# Side-chain changes in an antibody Fv modelled against a phage tail assembly chaperone

A lone glutamine sits among the hydrophobic and charged side chains of a helical site on the target, a Clostridiaceae protein annotated as phage tail assembly chaperone protein, E, or 41 or 14. Every structure and binding outcome described here is computed rather than measured.

Target sequence: MARKISVKPVERIELEFADGTKKDILFSAASVATLDEEFDGALKVVSKIQTQPYETGAKIIYAGMKVCDDSITLDEVKALTVEMPFDIIMELIEEFTNNLSKTMNKKDIGAFKKDFIKEILQNMK

Starting antibody Fv: VH: QVQLKQSGAELVRPGASVKLSCKASGYVFIAYQINWLKKRPGQGLEWIARIRPLRMETYYNENFKDKATLTAEKSSSNVYMQLSSLTSEDSAVYFCARDLALDFIPFGYLIDVWGTGTTVTVSS VL: DIVMTQSQKFMSTSGGDRVSITCKTSQNIDEDLAWFQQKPGQSPKLLIYSFDLRYTGVSDRFTGSGSGTEFIFTISYAQSEDLADYFCHQGLQPYATFGAGTKLELK

The two are predicted to dock like this:
């Protein structure tokens, strides 16, 4: 007897730039896997938001765009983010972090919280 | 340097309203929450409310929801708290303070930087 | 709400002694406890976070410890510049809560 699980797809985010360029973003388990595989991990990337907010934003946006376009590179995304208002970059980071939190259990959240606080406070000069 | 500069002391009459300001500098203003706290002499700190300027989301302590109103101005990196219907119980030092919350996890938050404080005196 | 209780409202020092301040919590807050110092007319300053980690630049005379729902803040060699109010803080959702504070005074 097969076990049935209902799957609701994650919504795409479409960015439209002034020159008419359109890029799709999907913040899913695949975007988390991209951060885990290509960087030091999704949680480590997010932990640097205060000390490296622009770099953190570029990596997160890249991970979401790569789900929709496997040919995109980090350098291409960095170039796109130069054109973006920073409050839009932060809204996209919030969308990613909201989806990430749904995959974390309480133990993982607690461990991340301690490491995140330590990293931020010890890196403030 | 991360700084929160608060407006100067207020001497106000019972029944009036006052609007306190908190100017943030040295960090990405819309990325973090600002809290407001009340300190009366001989009493502990009371948490009033917080605001996240990114989307102007506010959260209020139930005891203060009819007393305080938070707003923010992204362009100037200012947070405001209006206190209404002032009584002698509202005489206190009010602090704004940043917490280190991430957008996605309710860290339940570590306050790291405090404003300079604004003394409000409600006189007859 | 998580209640933070500092049963000692005042502590006295004659200088050079060890001072310990206790904070009890109404429920388990894991390791999410901070200690602040506030001198008259000044903003609070963070000393200890995550119950036992010192903030950057804080003297190693200040330590935090604890287990369960009881946390202890210790000044190993009290000095005149340490005369201040000390309070504990937790920031679990939905509200931050604070101890009422312990004032360290000259004996």
């Amino acid at each position: 007897m097969a076990r049935k699980i209902s799957v609701k797809p994650v919504e795409r985010i479409e960015l439209e730039f002034a020159d008419g360029t359109k890029k799709d973003i999907l913040f899913s388990a695949a975007s988390v896997a991209t951060l885990d595989e290509e960087f030091d991990g999704a949680l480590k990337v997010v932990s640097k938001i205060q000390t490296q907010p622009y770099e953190t934003g570029a990596k997160i946006i890249y991970a979401g765009m790569k789900v929709c376009d496997d040919s995109i590179t980090l350098d291409e995304v960095k170039a796109l983010t130069v054109e973006m208002p920073f409050d839009i970059i932060m809204e996209l980071i919030e969308e990613f972090t909201n989806n990430l939190s749904k995959t974390m259990n309480k133990k993982d959240i607690g461990a991340f919280k301690k490491d995140f606080i330590k990293e931020i406070l010890q890196n403030m000069k | 340097q991360v700084q929160l500069k608060q407006s100067g002391a207020e001497l106000v009459r019972p029944g009036a309203s006052v609007k306190l300001s908190c100017k943030a500098s040295g960090y990405v203003f819309i990325a973090y929450q600002i809290n407001w706290l009340k300190k009366r002499p001989g009493q502990g700190l009371e948490w009033i409310a917080r605001i996240r300027p990114l989307r102007m989301e506010t959260y209020y302590n139930e005891n203060f929801k009819d007393k305080a109103t938070l707003t923010a101005e992204k362009s100037s990196s200012n947070v405001y708290m209006q206190l209404s219907s002032l009584t002698s119980e509202d005489s206190a030092v009010y602090f704004c303070a940043r917490d280190l919350a991430l957008d996605f996890i309710p860290f339940g938050y570590l306050i790291d930087v405090w404003g300079t404080g604004t003394t409000v005196t409600v006189s007859s | 709400d998580i209640v933070m209780t500092q049963s000692q409202k005042f502590m006295s020092t004659s200088g050079g002694d060890r001072v310990s301040i206790t904070c009890k919590t109404s429920q388990n807050i894991d390791e999410d406890l901070a200690w602040f110092q506030q001198k008259p007319g000044q903003s609070p300053k963070l000393l200890i976070y995550s119950f036992d980690l010192r903030y950057t630049g804080v003297s190693d005379r200040f330590t935090g410890s604890g287990s369960g729902t009881e946390f202890i803040f210790t000044i190993s060699y009290a000095q005149s510049e340490d005369l201040a109010d000390y309070f504990c803080h937790q920031g679990l959702q939905p509200y931050a809560t604070f101890g009422a504070g312990t004032k360290l005074e000259l004996k």

The prefixes H: and L: mark the binder's heavy and light chains, and unprefixed residues belong to the target. Numbering runs sequentially along each chain and follows no antibody scheme.

## Heavy-chain loops near Met124 and Gln50

Changing H:Arg98 to Phe in CDR-H3 makes predicted binding no different. The arginine only grazes Met124, and the phenylalanine finds no steady partner. The pose shifts, trading some CDR-H1 contacts and adding a salt bridge from H:Arg52 to Glu94, with no net benefit. The starting design is retained.

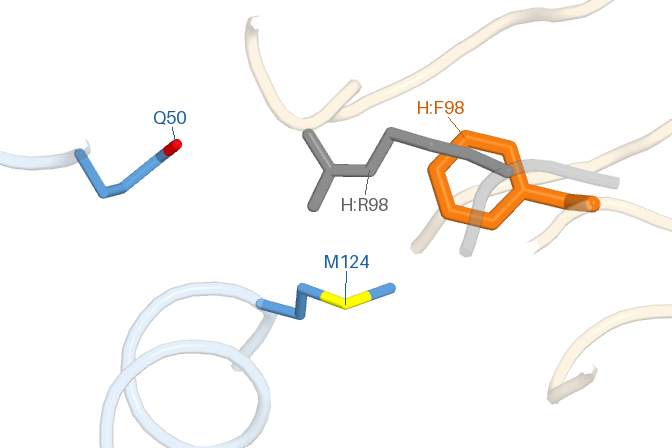
H:Arg98 to Phe, with the old side chain in gray, the new one in orange, and target residues Gln50 and Met124 in blue. These views use one predicted model apiece and draw its polar contacts as dashes; only those that persist from model to model count as bonds in the text.

Judged against the starting design, the H:Tyr32 to Asn variant has a firmer predicted hold on the target. At this CDR-H1 position, packing against Gln50 gives way to a hydrogen bond with it. H:Tyr27 and H:Val28 also come to rest against Gln50, the latter adding a backbone hydrogen bond. The smaller amide probably lets the loop settle around the glutamine. This variant becomes the best design so far.

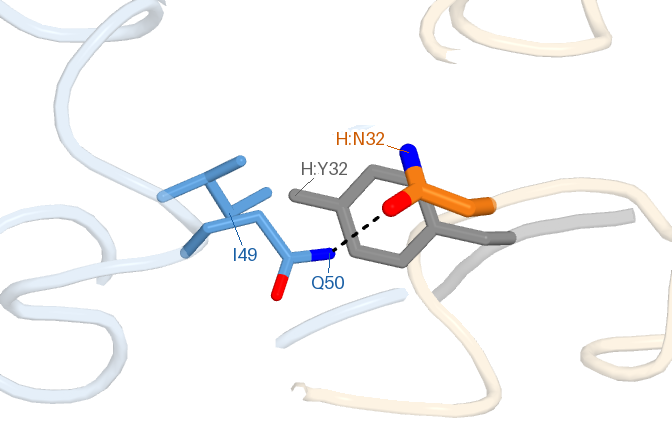
H:Tyr32 to Asn, shown with Ile49 and Gln50.

## The lysine-rich stretch

The predicted outcome of L:Leu53 to Asp in CDR-L2 is no real change in binding. Leucine lies against Lys118, while aspartate keeps that contact and forms salt bridges with Lys114 and Lys118. However, L:Glu31 loses its bridge to Lys114, so the new charge pairs may largely substitute for an old one. Leucine stays.

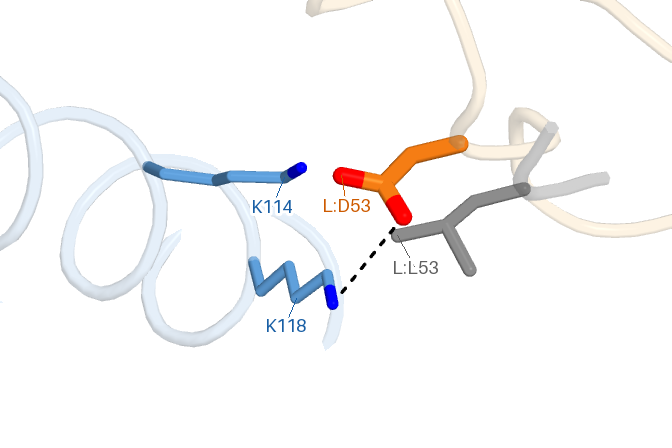
L:Leu53 to Asp, shown with Lys114 and Lys118.

The H:Phe107 to Gln change in CDR-H3 is neutral for modelled binding. The ring's packing against Ile109, Phe112 and Lys113 is replaced by a backbone hydrogen bond to Lys113. H:Ile105 gains contact with Phe112, which may help compensate. The change is not adopted.

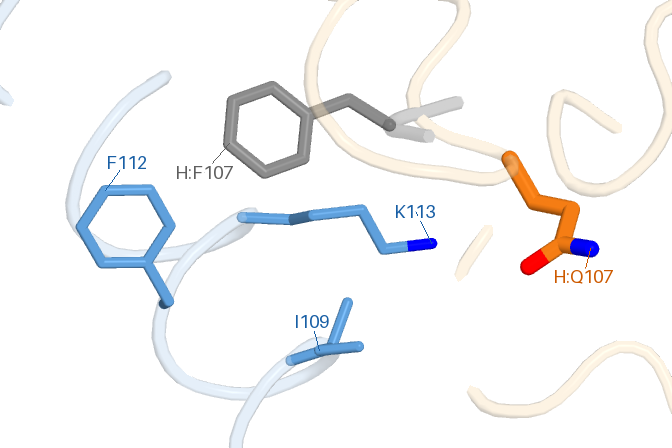
H:Phe107 to Gln, shown with Ile109, Phe112 and Lys113.

H:Tyr109 to Thr, also in CDR-H3, is expected to leave affinity intact. Both residues merely brush Lys113, suggesting that the ring contributes little to the interface. Tyrosine is kept.

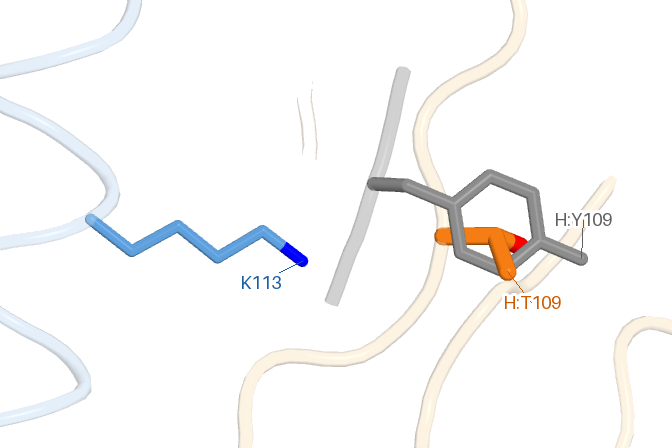
H:Tyr109 to Thr, shown with Lys113.

## Heavy-chain loops near Phe86 and Lys113

Changing H:Leu54 to Tyr in CDR-H2 makes predicted binding weaker. Leucine sits against Met90, Glu91 and Glu94, whereas tyrosine reaches Phe86, Asp87 and Met90 and hydrogen-bonds to Glu94. Although H:Asn32 and H:Pro106 gain packing, H:Tyr27 leaves Gln50, and H:Val28 loses both its backbone hydrogen bond and its Phe86 contact. Accommodating the larger ring appears to disturb CDR-H1, and the variant is set aside.

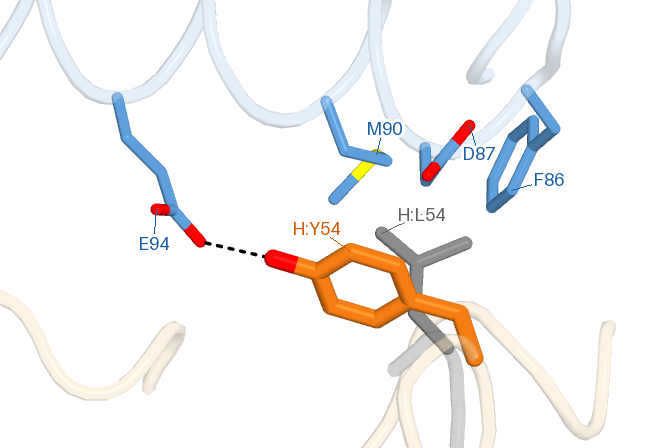
H:Leu54 to Tyr, with the old binder overlaid on the new pose beside Phe86, Asp87, Met90 and Glu94.

Compared with the best design so far, the H:Tyr109 to Phe variant's computed hold is neither firmer nor looser. Contact with Lys113 is marginal with or without the hydroxyl. Together with the threonine result, this points to a tolerant position, and tyrosine again stays.

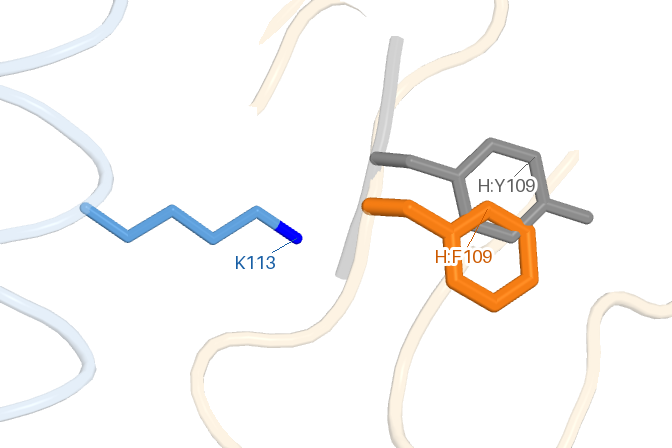
H:Tyr109 to Phe, shown with Lys113.

The outcome of H:Val28 to Ile in CDR-H1 is a predicted gain in binding. Both residues pack against Gln50, Pro53 and Phe86 and make the backbone hydrogen bond to Gln50, so the contacts alone do not explain the gain. The extra carbon may fill the space more closely. Isoleucine is carried forward alongside H:Asn32.

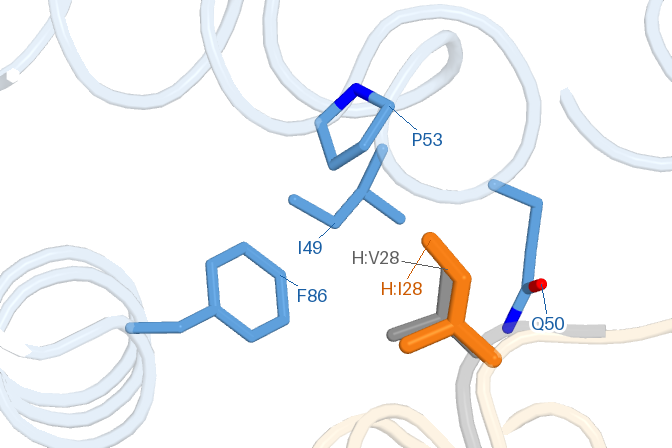
H:Val28 to Ile, shown with Ile49, Gln50, Pro53 and Phe86.

## The hydrophobic surface around Leu121

The L:Tyr55 to Arg change in CDR-L2 hurts modelled binding. Tyrosine rests on Leu121, which arginine scarcely reaches. New heavy-chain contacts with Thr97, Ile120 and Met124 do not make up the difference. A flexible, charged side chain is probably a poor substitute for a ring on this nonpolar surface, and tyrosine is retained.

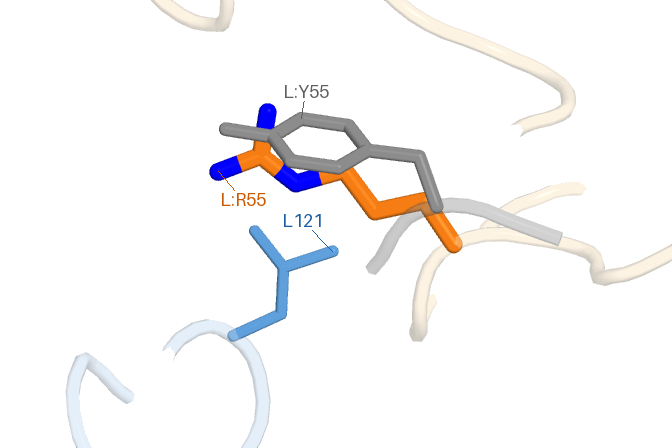
L:Tyr55 to Arg, shown with Leu121.

H:Leu100 to Met in CDR-H3 is expected to leave affinity about where it is. Leucine contacts Leu121, and the longer methionine also reaches Ile117 and Ile120. The cost of ordering a more flexible side chain may cancel the broader packing. Leucine remains.

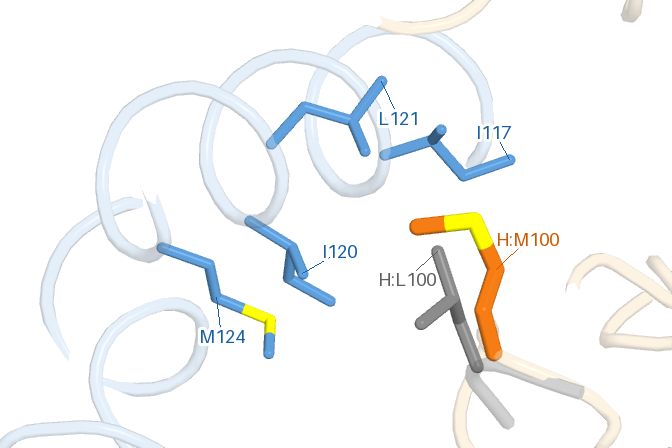
H:Leu100 to Met, shown with Ile117, Ile120, Leu121 and Met124.

## Binder aspartates at the interface

Changing H:Asp103 to Glu in CDR-H3 makes no real difference to predicted binding. Aspartate only skims Glu94, while glutamate packs against it and brings the two negative charges close. Added contact and repulsion may offset each other, and the change is dropped.

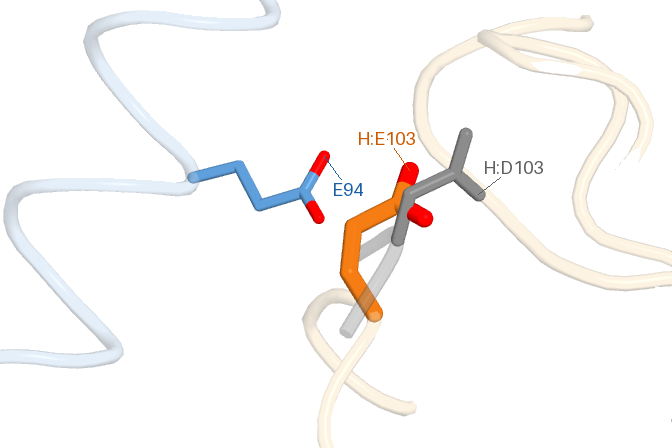
H:Asp103 to Glu, shown with Glu94.

Relative to the best design so far, the L:Asp32 to Asn variant is predicted to hold the target about as firmly. This CDR-L1 residue exchanges its salt bridge with Lys113 for a hydrogen bond. The pose shifts, so that CDR-H3 gains packing on Ile49, Phe112 and Ile120 while H:Tyr27 and H:Ile28 lose contacts with Gln50. These effects seem to balance, and aspartate stays.

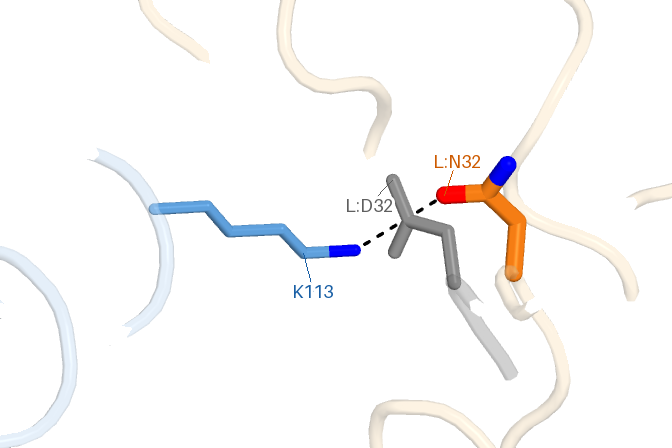
L:Asp32 to Asn, shown with Lys113.

The outcome of H:Asp112 to Tyr in CDR-H3 is a large loss of predicted binding. Aspartate hardly meets Leu121, whereas tyrosine packs against Leu121 and Met124. H:Leu100 also gains packing, and H:Arg98 hydrogen-bonds to Gln50. However, H:Tyr27 leaves Gln50, H:Ile28 loses its backbone hydrogen bond, and H:Ile30 leaves Met90. Similar losses at Gln50 are tolerated in the previous variant, so they do not fully explain the drop. The aspartate may also support the base of its loop, and it is kept.

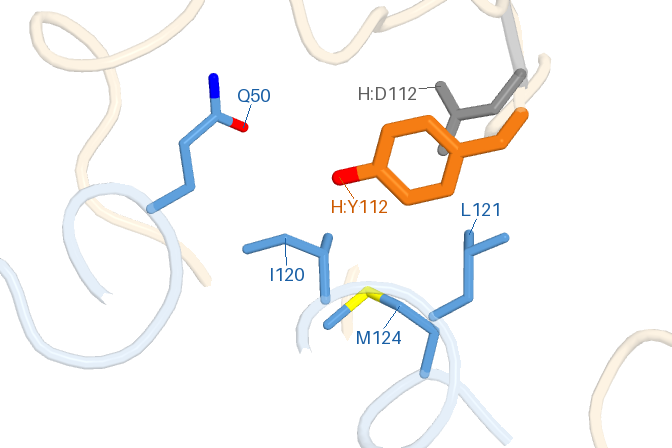
H:Asp112 to Tyr, shown with Gln50, Ile120, Leu121 and Met124.

## Around Met90 and Glu94

The H:Leu54 to Ile change hurts computed binding. In the best design so far, this CDR-H2 leucine lies against Asp87, Met90 and Glu91, and isoleucine keeps only the latter two. Since both an isomer and the larger tyrosine fare worse, the position seems to depend on shape more than on hydrophobicity alone. Leucine is retained.

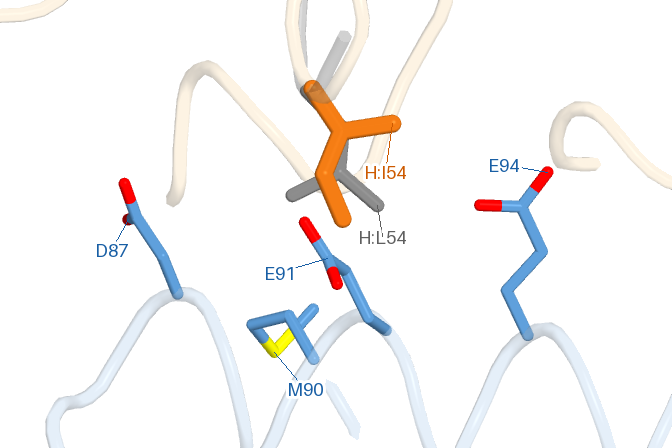
H:Leu54 to Ile, shown with Asp87, Met90, Glu91 and Glu94.

H:Asp103 to His is expected to leave affinity unchanged. Like aspartate, histidine makes only glancing contact with Glu94, and it also brushes Thr97. Neither extending nor removing the negative charge matters much, which suggests that this position is loosely engaged. The change is not carried forward.

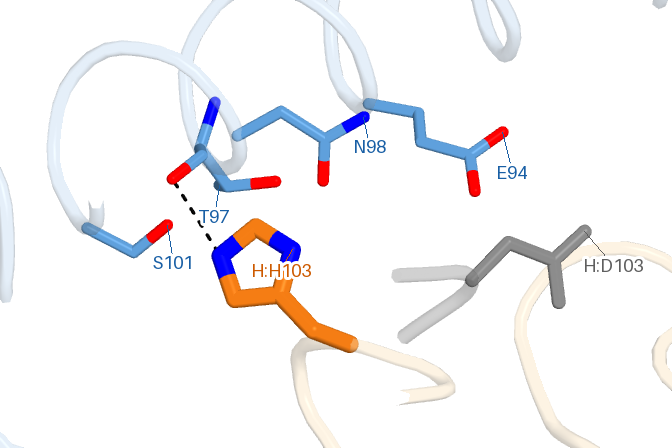
H:Asp103 to His, with the old binder overlaid on the new pose beside Glu94, Thr97, Asn98 and Ser101.

Changing H:Ala31 to Val in CDR-H1 makes predicted binding stronger. Alanine barely reaches Gln50 and Met90, whereas valine packs against both and against Ile49. H:Leu100 also gains contact with Ile120. The two added methyl groups plausibly fill a gap between these parts of the target, and valine is adopted.

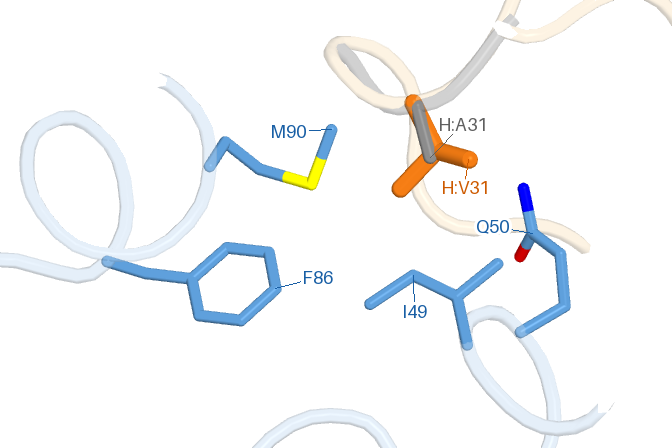
H:Ala31 to Val, shown with Ile49, Gln50, Phe86 and Met90.

## The whole interface

The best design overall combines H:Val28 to Ile, H:Ala31 to Val and H:Tyr32 to Asn, all in CDR-H1. Its predicted binding is far better than that of the starting design, although confidence in the modelled interface is moderate.

Final design: VH: QVQLKQSGAELVRPGASVKLSCKASGYIFIVNQINWLKKRPGQGLEWIARIRPLRMETYYNENFKDKATLTAEKSSSNVYMQLSSLTSEDSAVYFCARDLALDFIPFGYLIDVWGTGTTVTVSS VL: DIVMTQSQKFMSTSGGDRVSITCKTSQNIDEDLAWFQQKPGQSPKLLIYSFDLRYTGVSDRFTGSGSGTEFIFTISYAQSEDLADYFCHQGLQPYATFGAGTKLELK

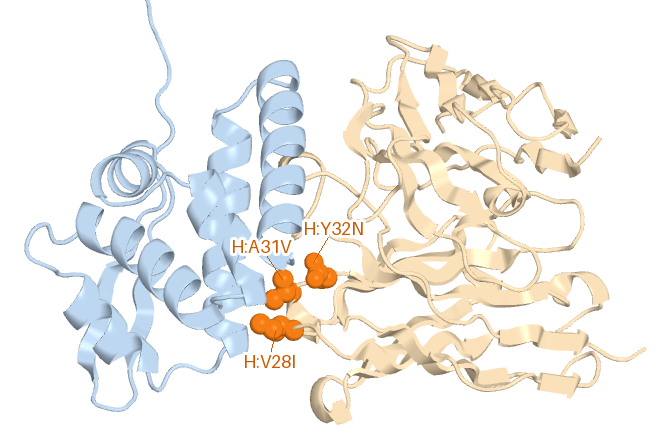
The final complex, with the target in pale blue, the binder in pale orange, and side chains that differ from the start as orange spheres.

The predictions favor a close fit of CDR-H1 around Gln50, with branched hydrophobic side chains at H:Ile28 and H:Val31 and a small hydrogen-bonding amide at H:Asn32. They also favor keeping the shape of H:Leu54 against Met90, the ring of L:Tyr55 against Leu121, and H:Asp112 despite its minimal contact.

In the rest of the model, H:Leu100, H:Leu102, H:Leu110 and L:Tyr49 cover the nonpolar surface from Phe116 to Met124. H:Arg52 and H:Arg55 pair with Glu94, H:Lys74 with Asp87, and L:Asp32 and L:Asp52 with Lys113 and Lys114, respectively. Most of these positions are untested, so their importance is inferred from contacts alone.

The predictions disfavor tyrosine in place of H:Leu54 or H:Asp112, isoleucine in place of H:Leu54, and arginine in place of L:Tyr55. Adding or removing salt bridges to the lysines has little computed effect. What they reward against this target is modest adjustment of side-chain size and hydrogen bonding around Ile49, Gln50 and Met90.